# Side-chain swaps in a nanobody against a bacterial toxin

The target was a bacterial toxin, or possibly one domain of it, with this sequence: MSPPAYRLTKAAEDDLARLYEWGIDHFGAEAADIYYDRMITRLESIAEEPMLWQSVDHIRPGYRRSVLKAHSIYYQIAAEHVLIVRILSRENPATSLPDAD

The binder was a nanobody (VHH) that began as: AVQLQASGGGFVQPGGSLRLSCAASGFTGIILNTGWFRQAPGKEREFVSAIYNDDGSTYYADSVKGRFTISRDNSKNTVYLQMNSLRAEDTATYYCAAIEEVPDDDGGSDDKIYWGQGTQVTVSS

Numbering is sequential along each chain and follows no antibody scheme. The site on the toxin included helix residues R38, R42 and E48, a strand from R64 to L68, and loops carrying E49, M51 to S55, D57, H58, K69, A70 and R90. All structures and binding outcomes here were computed, and none was measured.

## G108D/I113N

Carrying G108D/I113N, the binder was predicted to attach to the toxin far more firmly than the starting design. The start could not be placed reliably on the target, whereas this candidate rested D108 against target K69 and A70, and N113 against target L52 and W53. The two CDR3 swaps arrived together, so neither could take the credit alone. Both were carried forward in what became the current lead.

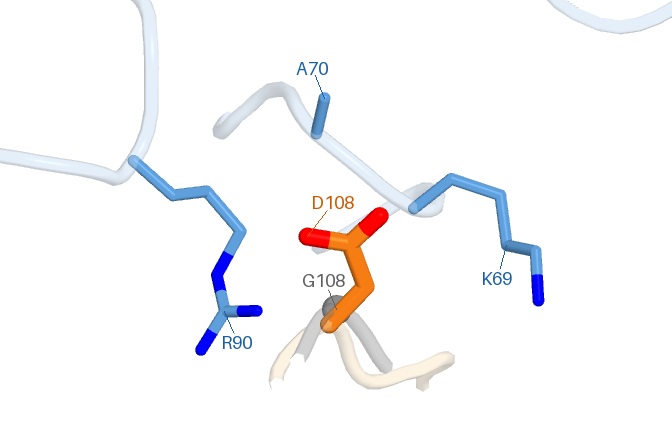
The G108D swap near target K69, A70 and R90, with the old residue in gray, the new side chain in orange and target residues in blue. Each close-up shows one of several predicted models, with close polar atoms joined by dashes; the description keeps to bonds found in a majority of the models.

## Y52F

The Y52F variant, set against the current lead, was a far weaker binder in the prediction. In CDR2, Y52 had lain against target Q54 and S55 and hydrogen-bonded to target R64 and the M51 backbone. With phenylalanine, no dependable binding arrangement emerged. Only the hydroxyl had been removed, which suggested that the ring needed its polar tip to suit this spot. The swap was dropped.

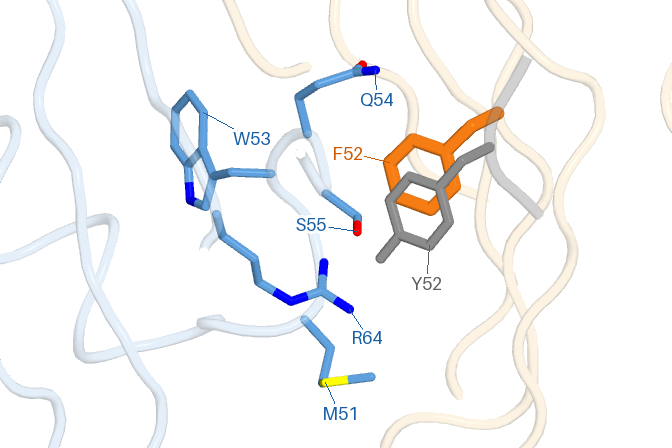
The Y52F swap with target M51, W53, Q54, S55 and R64.

## N113V

Computed affinity following N113V turned out lower. Valine touched target L52 and W53, just as asparagine had, so the contacts did not explain the loss. Despite those hydrophobic neighbors, the polar residue fared better, and N113 stayed.

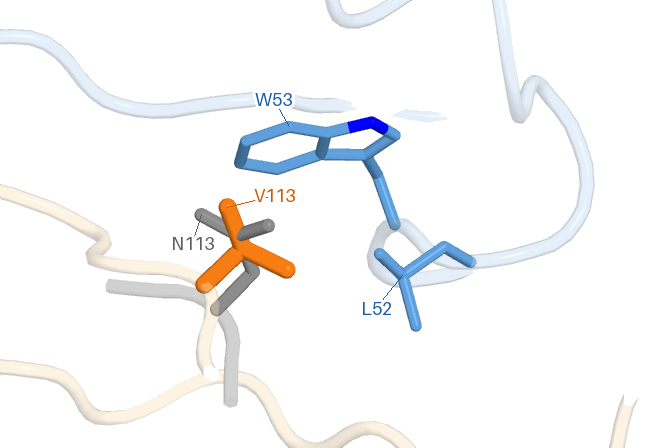
The N113V swap beside target L52 and W53.

## D110F

In the D110F variant, modelled recognition of the toxin was far poorer. D110 in CDR3 had leaned on target K69 and hydrogen-bonded to its backbone, while the phenylalanine candidate had no reliable placement. A bulky ring unable to accept that bond probably fitted this polar spot badly. The lead kept D110.

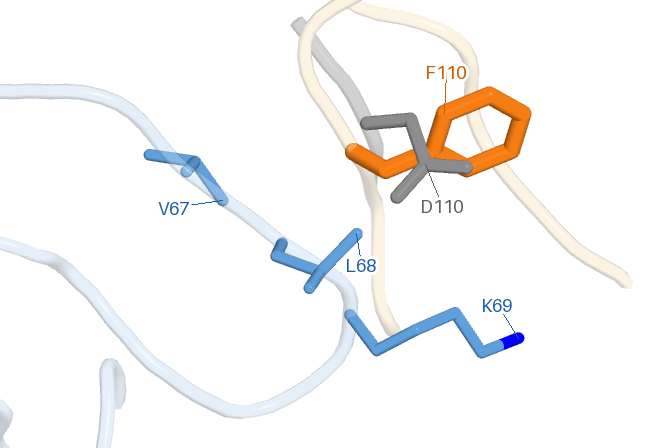
The D110F swap with target V67, L68 and K69.

## S109N

When S109N was introduced, the predicted verdict for binding was impairment. Both residues made the same main-chain hydrogen bond with the backbone of target K69, and binder D104 even gained contact with that lysine. The contacts therefore left the decline unexplained. S109 was retained.

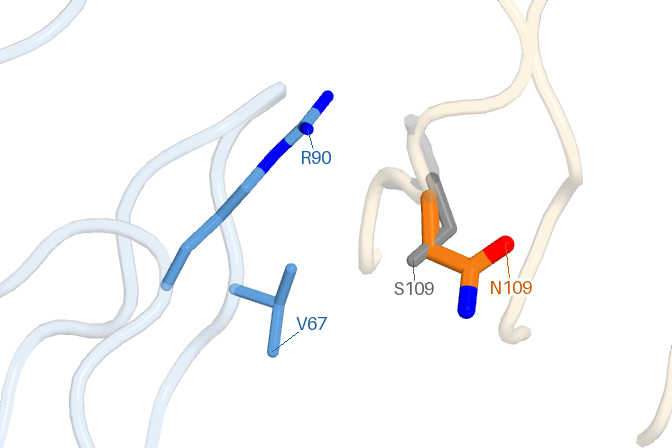
The S109N swap near target V67 and R90.

## I99L

With I99L, the binder was expected to hold the toxin less firmly. Isoleucine in CDR3 had nestled against target L52 and W53, whereas leucine met W53 and Q54. The two side chains are equal in size but branch at different carbons, and the new shape seemed to trade a hydrophobic partner for a less suitable polar one. I99 remained.

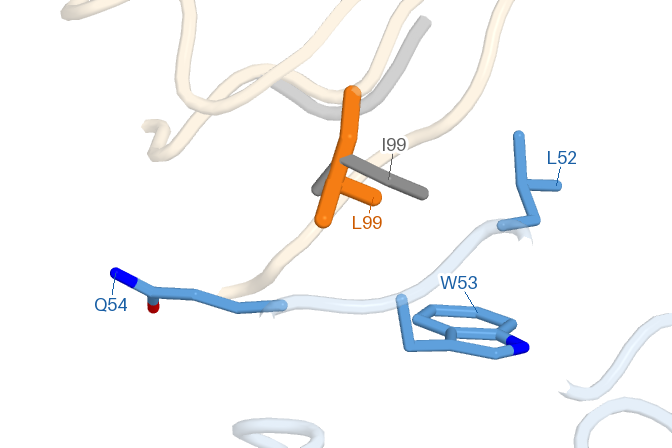
The I99L swap with target L52, W53 and Q54.

## E101R

Compared with the current lead, the E101R variant was a far stronger predicted binder. Glutamate at this CDR3 position had made no lasting contact with the toxin. Arginine hydrogen-bonded to target Q54 and lay against target V67, probably helped by its reach and its ability to donate hydrogen bonds.

These gains apparently outweighed both the nearby positive charge of target R65 and the loss of a hydrogen bond from binder D54 to target Q54. The candidate became the current lead.

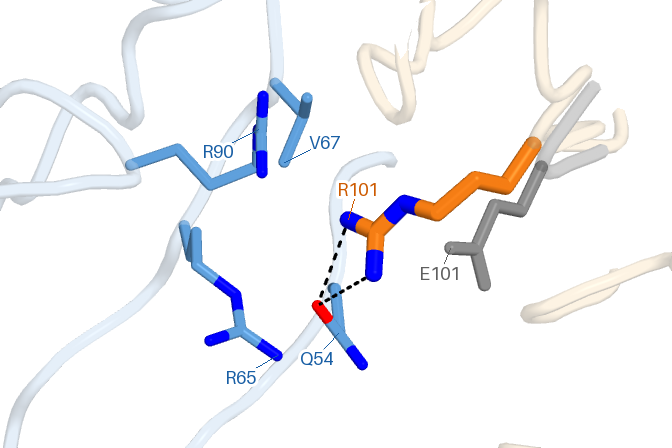
The E101R swap with target Q54, R65, V67 and R90.

## Y52N

Predicted affinity after Y52N came out higher. Asparagine gave up the tyrosine's contacts with target M51, Q54 and R64 and hydrogen-bonded to the backbone of target S55. Binder N33 picked up a bond to the target M51 backbone, while the backbone of binder G107 lost its bond to target R90.

Read alongside Y52F, this suggested that donating a hydrogen bond to the toxin's main chain mattered more here than having an aromatic ring. Y52N joined the current lead.

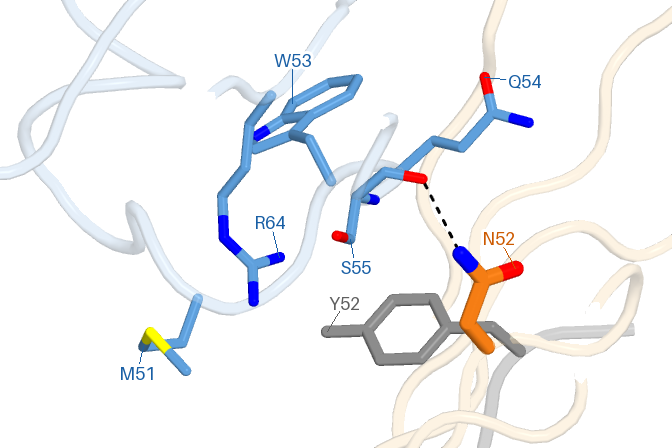
The Y52N swap among target M51, W53, Q54, S55 and R64.

## L32R

In the L32R variant, predicted recognition stayed about the same. Arginine kept this CDR1 position's contact with target Q54 and added a hydrogen bond to it through its own backbone. Binder N33 and N52 also gained contacts with that glutamine, but binder R101 lost its hydrogen bond there. The gains and the loss may have cancelled, and the lead kept its leucine.

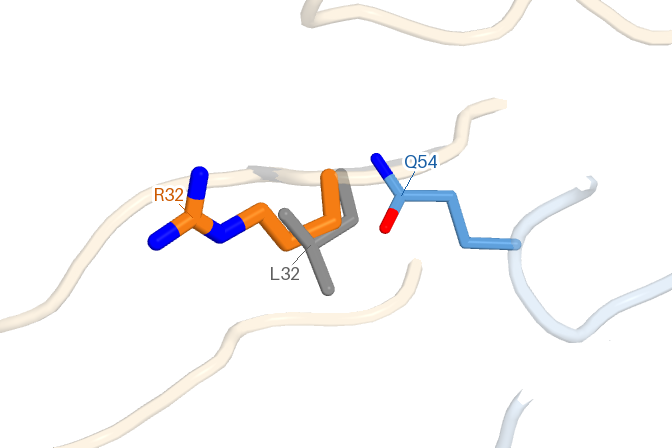
The L32R swap beside target Q54.

## G107W/D111I

For G107W/D111I, the computed verdict was severe impairment of binding. Binder G107 had only grazed target R90. D111 had been closely engaged, touching target W53 and V67 and hydrogen-bonding to target R42 and the V67 backbone. After the swaps, the nanobody could not be positioned with confidence.

Losing the aspartate's polar side chain was a plausible cause, but so was putting tryptophan where the loop had a flexible glycine. The effects could not be separated, and neither swap was kept.

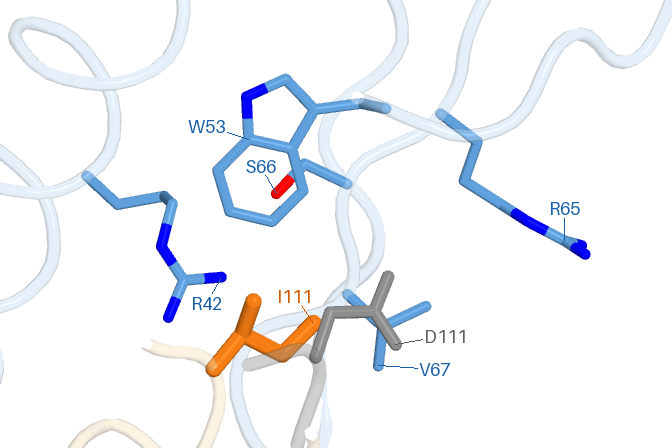
The D111I swap with target R42, W53, R65, S66 and V67.

## N52D/S109M

Carrying N52D/S109M, the binder was modelled as attaching less firmly. D52 only brushed target S55, whose backbone N52 had hydrogen-bonded. The bonds from binder N33 to the target M51 backbone and from binder Y59 to target D57 also disappeared. M109 preserved the main-chain bond with target K69.

Aspartate's lack of a side-chain donor fitted the earlier results at binder position 52, but methionine could also have contributed. Both swaps were set aside.

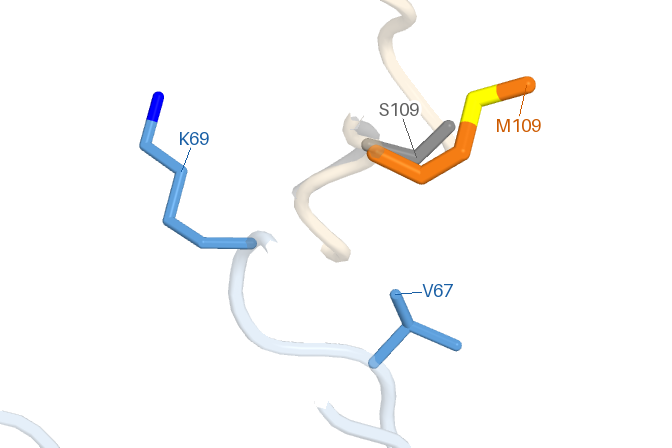
The S109M swap near target V67 and K69.

## N113W

Set against the current lead, the N113W variant was a weaker predicted binder. Asparagine in this lead touched target W53, while tryptophan spread across target S45, E49, L52 and W53. The wider contact brought no benefit. Together with N113V, this hinted that the position favored a small polar residue, and N113 stayed.

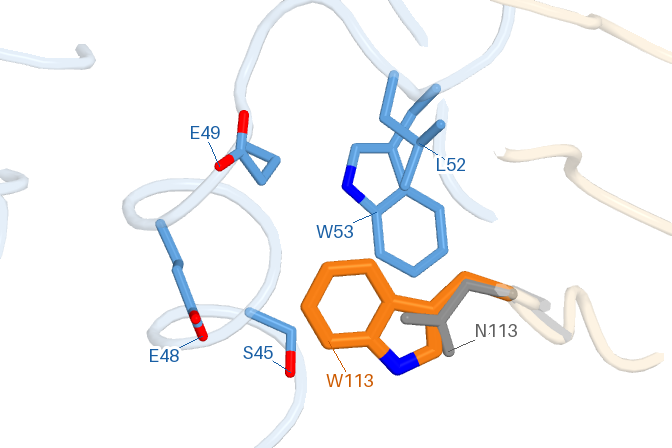
The N113W swap with target S45, E48, E49, L52 and W53.

## R101D

Modelled affinity following R101D turned out lower. Arginine's hydrogen bond to target Q54 and its contact with target V67 were lost, and aspartate found no stable partner. As with the original glutamate, a negative charge seemed to gain little from the nearby target R65. R101 was retained.

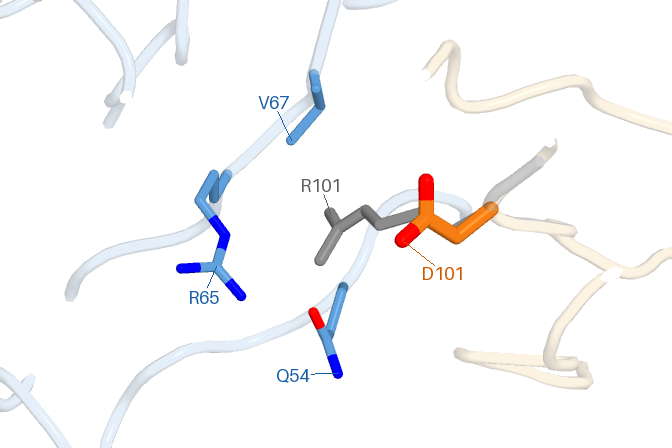
The R101D swap near target Q54, R65 and V67.

## R101W

In the R101W variant, computed recognition was far poorer. Tryptophan kept none of arginine's contacts and made no persistent ones of its own. Binder N52 gained a hydrogen bond to target Q54, but binder D110 lost a salt bridge with target R38. Bulk apparently could not replace a long, flexible donor, and the rigid ring may have disturbed the rest of CDR3. The lead was unchanged.

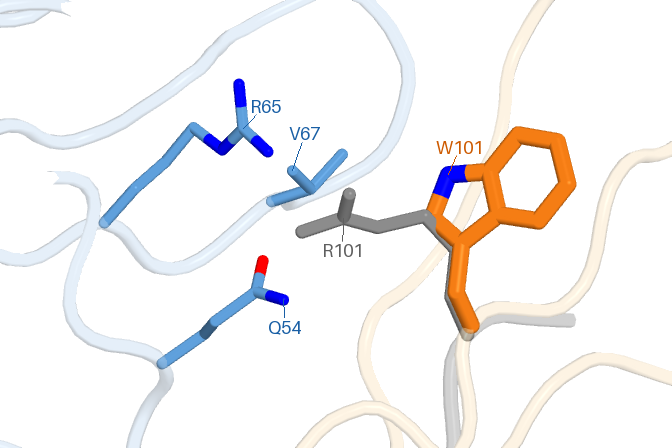
The R101W swap with target Q54, R65 and V67.

## L32T

When L32T was introduced, the predicted verdict for binding was essentially no change. Threonine touched target Q54, as leucine had. Binder N33 and N52 gained contacts with that glutamine and binder N113 with target L52, while binder N33 and Y59 lost contacts with target M51. These shifts appeared to balance, and the swap was not carried forward.

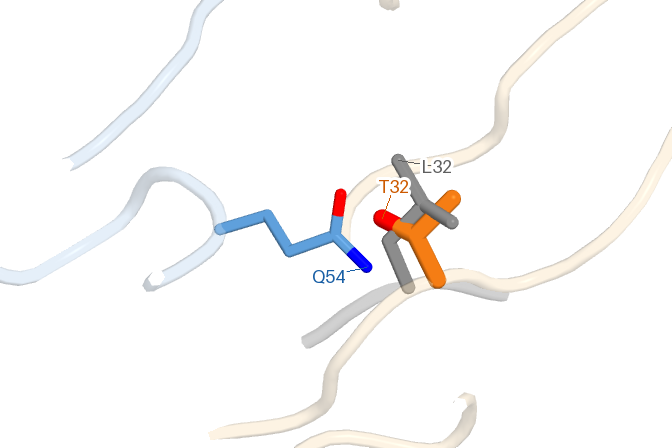
The L32T swap beside target Q54.

## D108F

With D108F, the binder was expected to attach about as firmly as the current lead. Phenylalanine rested on target K69 and A70, as aspartate had, which implied that a negative charge was not essential beside this lysine. D108 stayed.

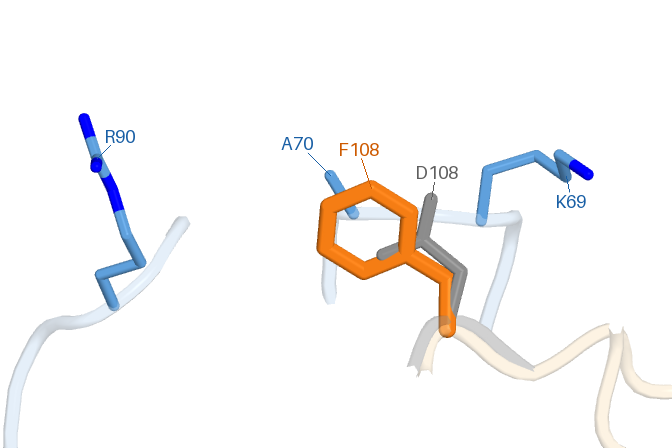
The D108F swap near target K69, A70 and R90.

## Y52N/E101R/G108D/I113N

The best design overall carried Y52N/E101R/G108D/I113N. It had a confidently modelled interface and was predicted to bind far better than the start.

Its sequence was: AVQLQASGGGFVQPGGSLRLSCAASGFTGIILNTGWFRQAPGKEREFVSAINNDDGSTYYADSVKGRFTISRDNSKNTVYLQMNSLRAEDTATYYCAAIERVPDDDGDSDDKNYWGQGTQVTVSS

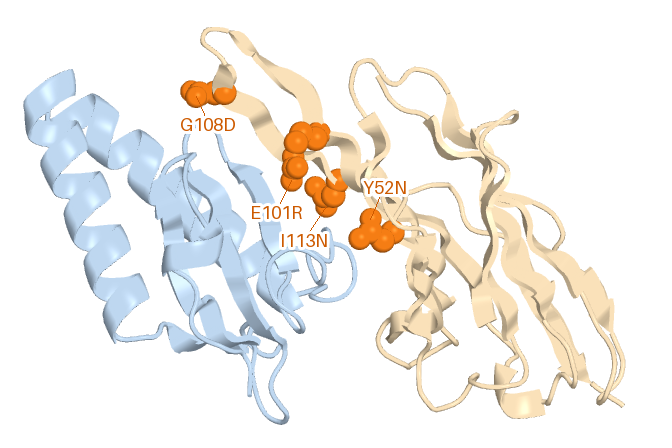
The whole final complex, with the target in pale blue, the binder in pale orange and the side chains that differ from the start as orange spheres.

## What the predictions favored

CDR3 carried much of the final interface. Binder S109 and D111 bonded backbone to backbone with target K69 and V67. Acidic side chains met the toxin's basic ones, with binder D104 bridging to target K69 and binder D110 to target R38 and R42. Binder F37, F47, A97 and I99 covered the hydrophobic patch of target M51, L52 and W53. Binder N33, D54 and Y59 added hydrogen bonds along the same target loop, and framework R45 paired with target E49, though these four positions were never varied.

On the binder, the predictions favored arginine at 101 to reach target Q54 and V67, a compact hydrogen-bond donor such as asparagine at 52, isoleucine over leucine at 99, and a small polar residue at 113. They also favored keeping serine at 109 and aspartate at 110, and probably aspartate at 111, which was changed only as part of a pair. Positions 32 and 108 tolerated quite different side chains.

The choices to avoid, by these predictions, were a side chain with no donor at 52, an acid or tryptophan at 101, larger residues at 109, phenylalanine at 110, hydrophobic residues at 113, and the G107W/D111I combination.